# Mutations at the interface of a minibinder with a Mucilaginibacter HMA domain

A lone cysteine, set among aspartates in an acidic loop, marks one side of the site studied here. The rest consists largely of strands bearing isoleucines and charged residues, together with the end of the chain. The target was an HMA domain-containing protein from Mucilaginibacter, possibly a single domain of it, and the binder was a 92-residue minibinder. All structures and outcomes were computed by prediction, and none was measured in an assay.

Target sequence: MIEIFKTNVENERQAKSLLVLLHQHFSSTEINFDLDDCDRILRVKGEKFCSLNIIKILADKGFECQALE

Starting binder: NNKNKRARGRLIPSKKEQQELKEFVEYLVKKFPGAPKRTVKLAKILLEVMPENLPKGIRILDQKIEKLEKSKNADKDELEFFKEFLDFVDSL

The predicted pose of the binder on its target:
Amino acid sequence: MIEIFKTNVENERQAKSLLVLLHQHFSSTEINFDLDDCDRILRVKGEKFCSLNIIKILADKGFECQALE
Amino acid sequence: NNKNKRARGRLIPSKKEQQELKEFVEYLVKKFPGAPKRTVKLAKILLEVMPENLPKGIRILDQKIEKLEKSKNADKDELEFFKEFLDFVDSL
């Protein structure tokens, strides 16, 4: 499954810090940011994961995160 | 239990259609070499979304085009890339 999120992550330092944290929670997923996109895209691909947990992890660090539908 | 006729749902493209989508994106990359890297990145992401949920991929693509058309500073190659991609997807 693949989920795409709009975020307000601004730079590579923030993205790298979040990737470390996300990989701790989702060790078998592919996770990438595309910060050049105006929506600061977060891509998550894997067998099974909870989009709400991803949103909460980013929110706990002060970042907005919304699944694109 | 009642069986609802819920034929309305996700359209899953055939394996042939999935291959055609991939080949068309490759064609678009060659046609628009000036398009920014984010254009190609998003197109490749949509090639991952569409096999699982074609209508969702179309909605994301449509929303991106709308946003670019309203933008004063939209990259011309990026906009045309996505418009041709949508036209192709609509023709399936």
């Amino acid at each position: 499954m693949i989920e795409i999120f709009k975020t307000n992550v601004e730079n590579e330092r923030q993205a790298k810090s979040l990737l470390v944290l996300l990989h701790q929670h989702f060790s078998s997923t592919e996770i990438n940011f595309d910060l050049d996109d105006c929506d600061r895209i977060l891509r998550v691909k894997g067998e099974k994961f909870c989009s709400l947990n991803i949103i909460k992890i980013l929110a706990d660090k002060g970042f907005e995160c919304q699944a694109l539908e | 239990n009642n069986k609802n006729k819920r034929a309305r749902g996700r359209l899953i493209p055939s394996k042939k259609e999935q291959q055609e989508l991939k080949e068309f994106v490759e064609y678009l990359v060659k046609k628009f070499p000036g398009a920014p890297k984010r254009t190609v990145k998003l197109a490749k992401i949509l090639l991952e979304v569409m096999p699982e949920n074609l209508p969702k991929g179309i909605r994301i693509l449509d929303q991106k085009i709308e946003k670019l058309e309203k933008s004063k500073n939209a990259d011309k190659d990026e906009l045309e890339f996505f418009k041709e991609f949508l036209d192709f997807v609509d023709s399936l």

In the starting model, the binder's third helix lay across target Met1, Ile2, Ile4, Arg43 and Lys45. Its fourth helix reached target Glu3, Leu68 and Glu69, and both helices met the acidic loop, Asp36 to Asp39. Each mutant was made from, and compared with, the best design so far, here called the incumbent. Mutations always refer to binder residues.

## Glu48 to Thr, Lys56 to Asn and Lys64 to Tyr

Introducing Glu48 to Thr, Lys56 to Asn and Lys64 to Tyr gave looser predicted binding. Glu48 had formed salt bridges with target Arg43 and Lys45, Lys56 with target Glu3, and Lys64 with target Asp37. The mutant could not be placed reliably on the target. Removing these complementary charges was a plausible cause, although no single mutation could be blamed.

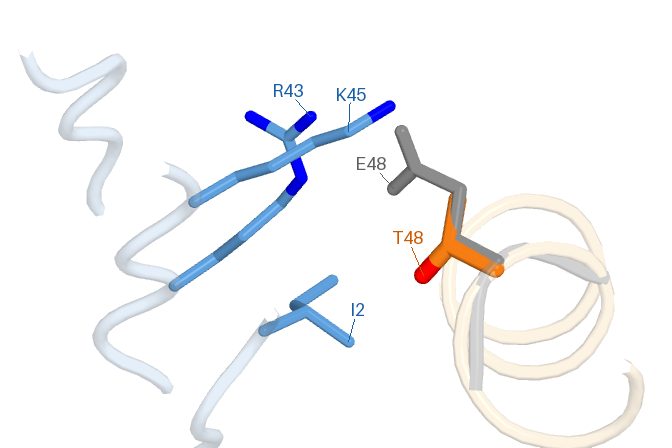
Glu48 to Thr, laid onto the earlier pose beside target Ile2, Arg43 and Lys45, with the old side chain gray, the new one orange and target residues blue. Dashes in these pictures mark polar contacts in a single prediction; the description keeps to bonds found in a majority of the models.

## Glu48 to Tyr

Glu48 to Tyr read as a probable loss in predicted affinity. The glutamate had rested against target Ile2 while pairing with Arg43 and Lys45, and with tyrosine no dependable pose emerged. A bulky, neutral ring presumably could not replace a carboxylate beside these positive charges.

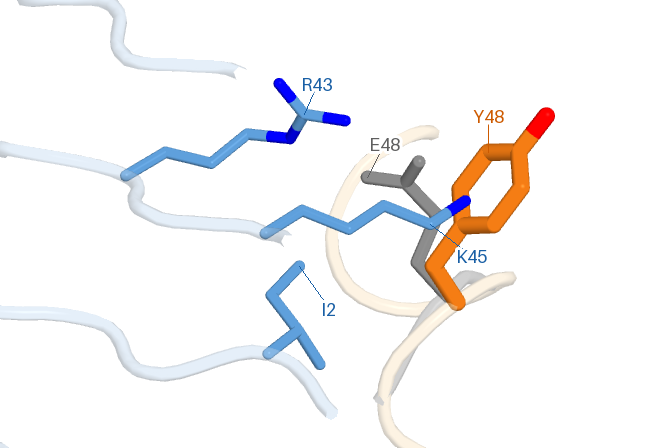
Glu48 to Tyr, laid onto the earlier pose, with target Ile2, Arg43 and Lys45.

## Leu42 to Arg, Ile45 to Phe and Glu52 to Trp

Predicted binding with Leu42 to Arg, Ile45 to Phe and Glu52 to Trp worsened. Leu42 had only grazed target Asp37, Ile45 had lain against target Ile4 and Arg43, and Glu52 had touched target Met1 and hydrogen-bonded to the backbone of Ile2. The mutant's placement was uncertain. Larger side chains along one helix may have crowded the strands, but their effects could not be separated.

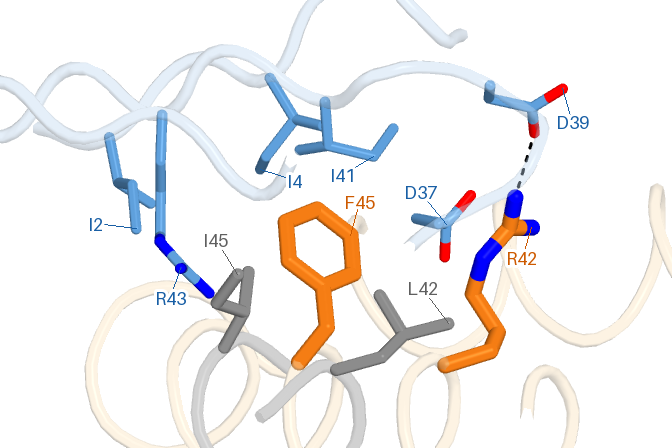
Ile45 to Phe and Leu42 to Arg, with target Ile2, Ile4, Asp37, Asp39, Ile41 and Arg43.

## Lys41 to Leu and Glu48 to Asp

Under Lys41 to Leu and Glu48 to Asp, modelled binding was worse, and the complex was poorly defined. Lys41 had made only marginal contact with target Asp34. Aspartate kept the charge of Glu48 but is one methylene shorter, so it may have fallen short of target Arg43 and Lys45. A cost from Leu41 could not be excluded.

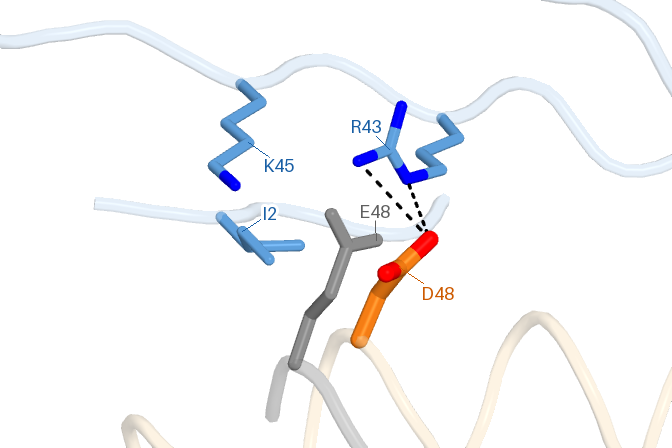
Glu48 to Asp, with target Ile2, Arg43 and Lys45.

## Leu42 to Phe

In terms of predicted binding, Leu42 to Phe was an improvement over the incumbent. Where leucine had brushed target Asp37, phenylalanine settled against target Ile41. The larger ring probably reached hydrophobic surface that leucine had left uncovered. This mutant became the incumbent.

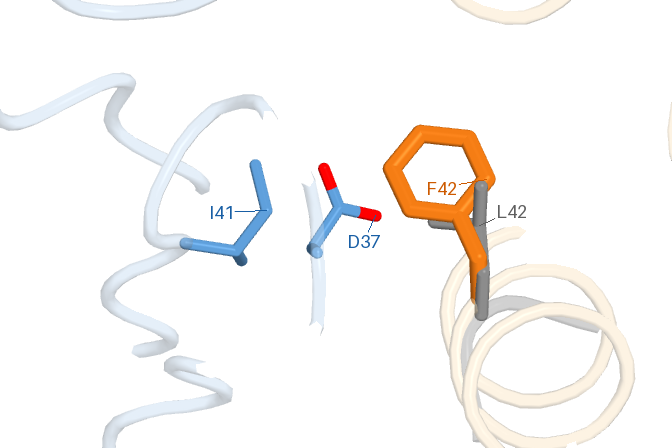
Leu42 to Phe, with target Asp37 and Ile41.

## Arg38 to Ile, Lys56 to Glu and Lys67 to Arg

Introducing Arg38 to Ile, Lys56 to Glu and Lys67 to Arg gave much looser predicted binding, with no trustworthy pose. Arg38 had lain against target Asp36, and Lys56 had paired with target Glu3. Lys67 had touched target Cys38 and bridged to Asp39, close to the like charge of target Lys6. Reversing the charge opposite Glu3 was a likely liability, but the other mutations may also have contributed.

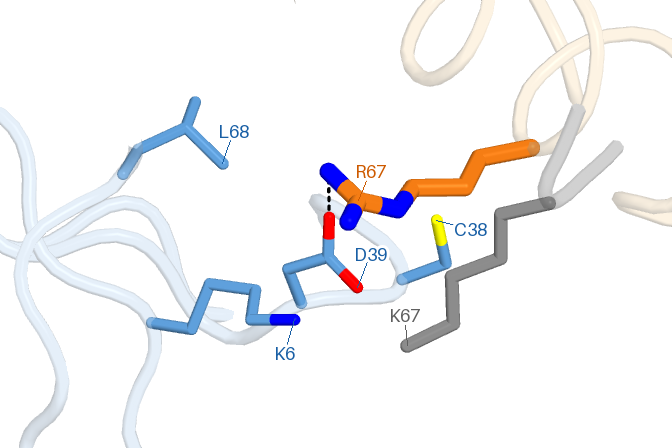
Lys67 to Arg, with target Lys6, Cys38, Asp39 and Leu68.

## Arg38 to Asn and Glu52 to Ile

Arg38 to Asn with Glu52 to Ile amounted to a likely loss in computed affinity. Asn38 kept the arginine's contact with target Asp36, though without a positive charge. Ile52 gave up the glutamate's contact with target Met1 and scarcely reached Ile2. Either weaker attraction to the acidic loop or poorer coverage of the target's N-terminus could have accounted for the result.

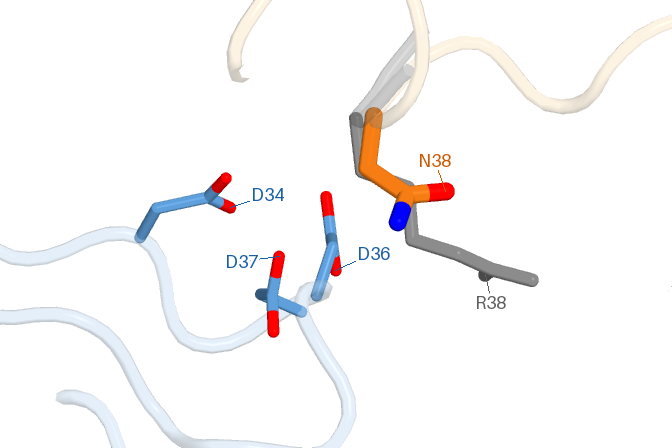
Arg38 to Asn, with target Asp34, Asp36 and Asp37.

## Ile60 to Met

Predicted binding with Ile60 to Met declined. Isoleucine had rested on target Leu68, whereas methionine turned to target Ile4. Binder Lys56 gained a hydrogen bond to the backbone of Leu68, but Phe42 lost contact with target Ile41, and Ile45 with target Arg43. The longer, more flexible side chain may have shifted the seating of the neighbouring helix.

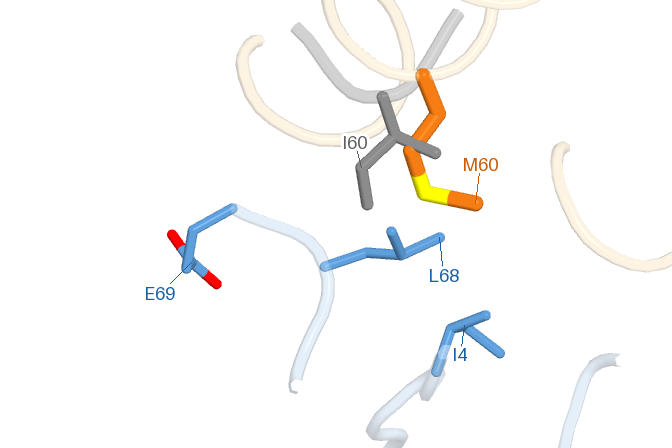
Ile60 to Met, with target Ile4, Leu68 and Glu69.

## Glu48 to Val

Under Glu48 to Val, predicted binding was far worse, and no reliable complex was obtained. Valine might have suited target Ile2, but it could offer no salt bridge to Arg43 or Lys45. Together with the tyrosine mutant, this suggested that hydrophobic contact could not substitute for the glutamate's charge.

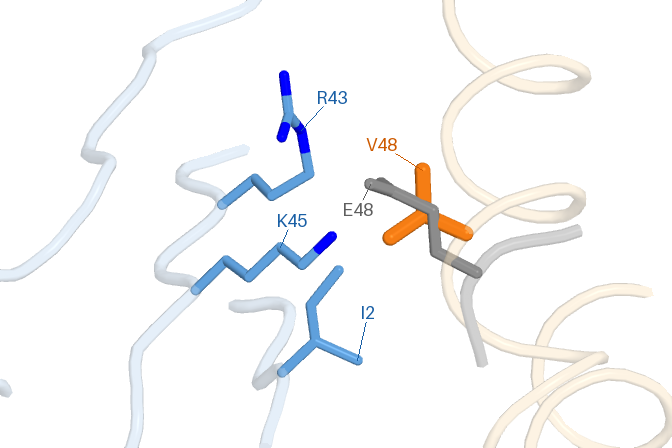
Glu48 to Val, with target Ile2, Arg43 and Lys45.

## Phe42 to Leu and Glu52 to Asp

For predicted binding, Phe42 to Leu with Glu52 to Asp was a large step backward from the incumbent. The first mutation removed the ring that had met target Ile41, and the second shortened the side chain touching target Met1. The pose became uncertain. Undoing the earlier gain probably explained part of the loss. However, the starting design had been placed on the target with Leu42, so Asp52 also appeared unhelpful in this background.

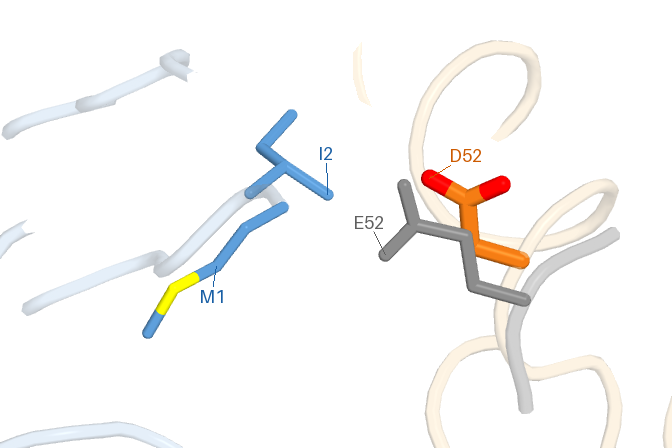
Glu52 to Asp, with target Met1 and Ile2.

## Lys64 to Arg and Lys76 to Glu

Introducing Lys64 to Arg and Lys76 to Glu gave much tighter predicted binding. Arg64 retained the salt bridges that lysine made in the incumbent with target Asp37 and Asp39, and added contact with Cys38 between them. Binder Gln63 gained a hydrogen bond to the backbone of target Glu69, although the Phe42 contact with target Ile41 and the Ile45 contact with target Arg43 lapsed.

A broad, flat guanidinium group plausibly suited the acidic loop better than an amine. Position 76, in the fifth helix, made no lasting target contact before or after, but an indirect contribution remained possible. Both mutations were carried forward.

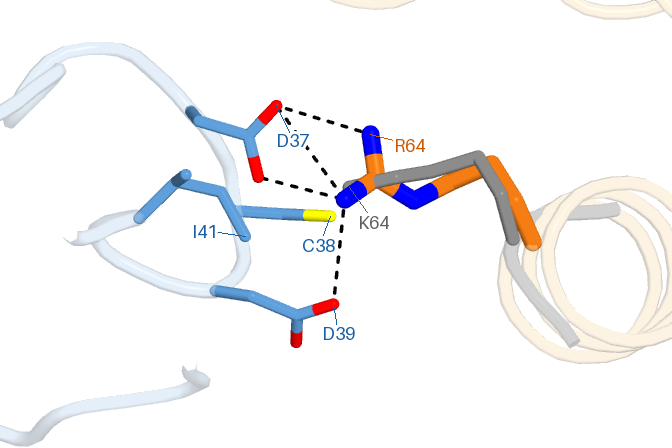
Lys64 to Arg, with target Asp37, Cys38, Asp39 and Ile41.

## Phe42 to Arg

Phe42 to Arg read as a large loss in expected affinity. The phenylalanine had lightly touched target Asp37 and Ile41, while the arginine formed salt bridges with Asp37 and Asp39. Binder Arg64 lost its bridges to those same aspartates, and Lys67 lost contact with target Cys38. The new arginine apparently competed for partners that were already engaged.

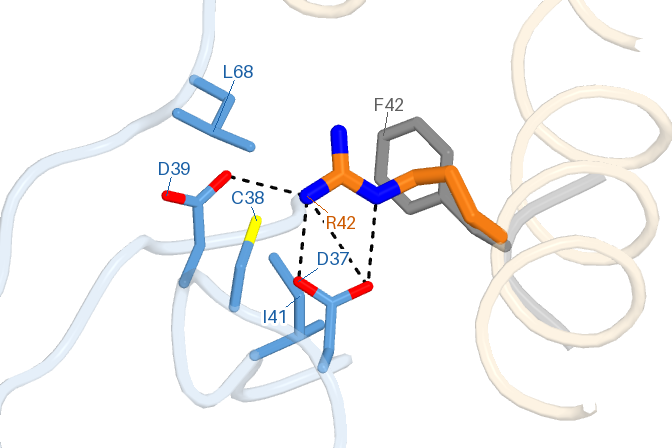
Phe42 to Arg, with target Asp37, Cys38, Asp39, Ile41 and Leu68.

## Ile45 to Val

Predicted binding with Ile45 to Val held roughly steady. Valine preserved the contact with target Ile4, and binder Phe42 regained its contact with target Ile41. A slightly smaller branched side chain seemed sufficient here, but the incumbent kept its isoleucine.

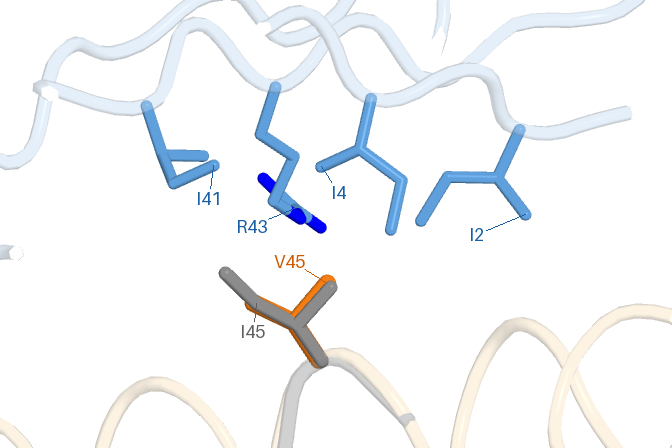
Ile45 to Val, with target Ile2, Ile4, Ile41 and Arg43.

## Ile12 to Asn

Under Ile12 to Asn, modelled binding was essentially unaffected. Neither side chain at this loop position made persistent contact with the target, which probably explained why the change in polarity mattered so little. The mutation was not retained.

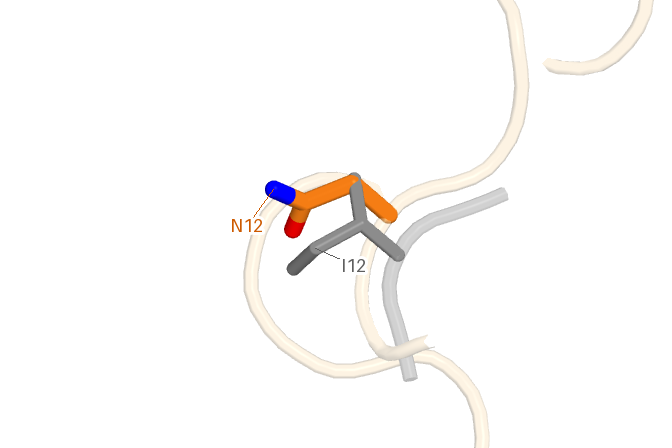
Ile12 to Asn, with no target residue near enough to be drawn.

## Pro51 to Glu, Glu52 to Asp and Lys83 to Arg

In terms of predicted binding, Pro51 to Glu, Glu52 to Asp and Lys83 to Arg together improved on the incumbent. Asp52 lay against target Met1 and Ile2, giving up the glutamate's hydrogen bonds to their backbone. Positions 51 and 83 had no stable target contact in either design. Elsewhere, Phe42 met target Ile41 again, Val49 gained contact with target Ile2, and Ile60 with target Glu69.

Replacing a proline may have relaxed the third helix and let it sit more closely. Since Asp52 had earlier appeared in a mutant predicted to bind poorly, its effect may have depended on context, and no single mutation could be credited. All three were carried forward.

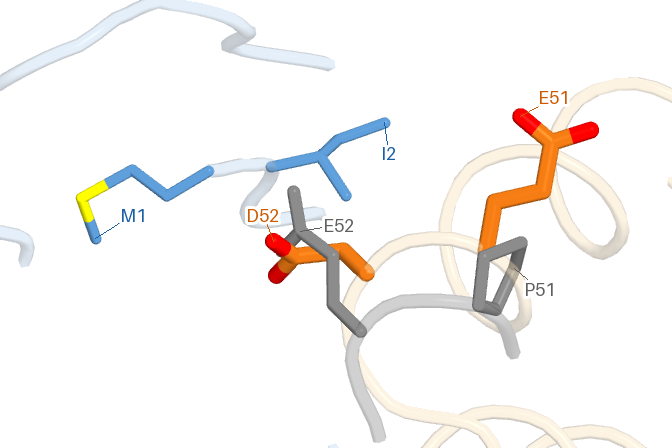
Glu52 to Asp and Pro51 to Glu, with target Met1 and Ile2.

## Arg38 to His, Lys41 to Val and Ile60 to His

Introducing Arg38 to His, Lys41 to Val and Ile60 to His gave far looser predicted binding. His38 kept contact with target Asp36 and added Asp37, Val41 moved against target Asp34, and His60 touched target Ile4, Leu68 and Glu69 as isoleucine had. However, Val49 lost target Ile4, Asp52 lost target Ile2, and Lys56 lost target Glu69. Reduced positive charge beside the aspartates and a polar ring on hydrophobic surface were both plausible causes.

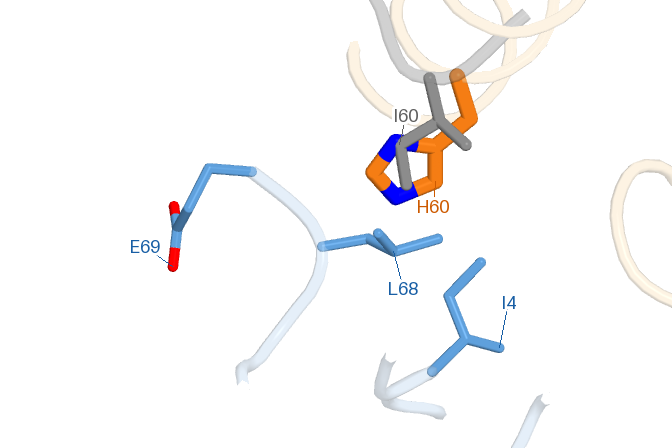
Ile60 to His, with target Ile4, Leu68 and Glu69.

## Phe42 to Val, Ile45 to Glu and Lys67 to Asn

Phe42 to Val, Ile45 to Glu and Lys67 to Asn amounted to a severe loss in predicted affinity, leaving the binder's position unresolved. The mutations shrank the side chain facing target Ile41, put a charge opposite target Ile4, and removed the lysine paired with target Asp39. Any of these could have been responsible.

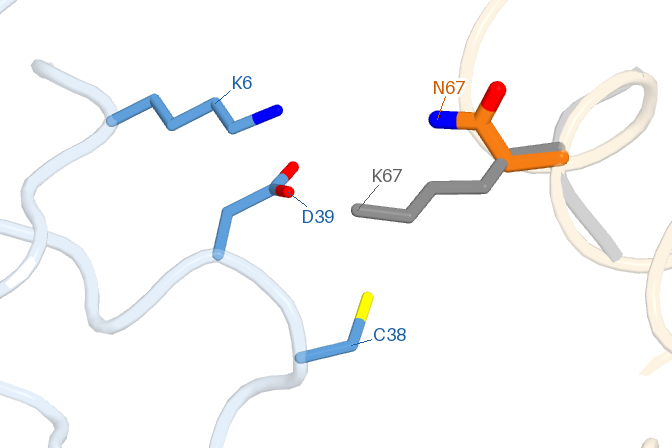
Lys67 to Asn, laid onto the earlier pose, with target Lys6, Cys38 and Asp39.

## The resulting design

The best design carried Leu42 to Phe, Pro51 to Glu, Glu52 to Asp, Lys64 to Arg, Lys76 to Glu and Lys83 to Arg. It was predicted to bind far better than the starting design, with a confidently modelled interface.

Final binder: NNKNKRARGRLIPSKKEQQELKEFVEYLVKKFPGAPKRTVKFAKILLEVMEDNLPKGIRILDQRIEKLEKSKNADEDELEFFREFLDFVDSL

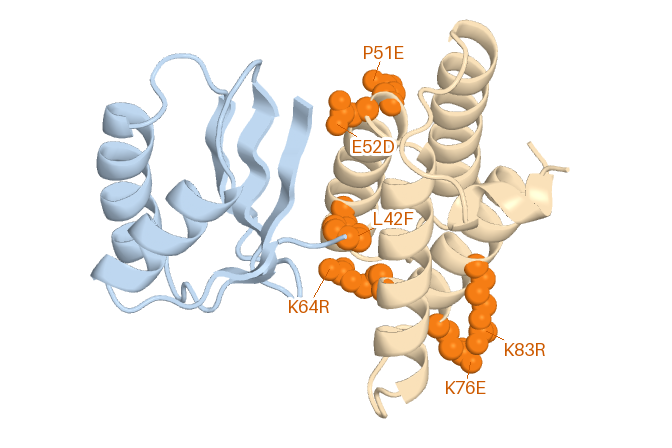
The whole final complex, with the target pale blue, the binder pale orange and side chains that differ from the start as orange spheres.

## What the target wanted from a binder

The predictions favored a hydrophobic centre bordered by matched charges. At the centre, binder Phe42 met target Ile41, isoleucine or valine at 45 covered target Ile4, Val49 covered target Ile2 and Ile4, and Ile60 lay against target Ile4, Leu68 and Glu69. Binder Glu48 faced target Arg43 and Lys45, and every mutant that replaced it was predicted to bind worse.

The target's acidic residues were best met by basic side chains: Arg64 and Lys67 at Asp37 to Asp39, Arg38 at Asp36, Lys56 at Glu3 and Arg59 at Glu69. Binder Gln63 added a hydrogen bond to the backbone of Glu69, and an acidic residue at 52, with Asp accepted in the final background, covered target Met1. Support for these positions came from modelled contacts and combined mutations, so it was less direct.

The predictions argued most clearly against a neutral side chain at 48, methionine at 60, and an arginine at 42 that competed with Arg64. More tentatively, they disfavored polar residues in the hydrophobic centre and the removal of positive charge opposite the target's acidic residues.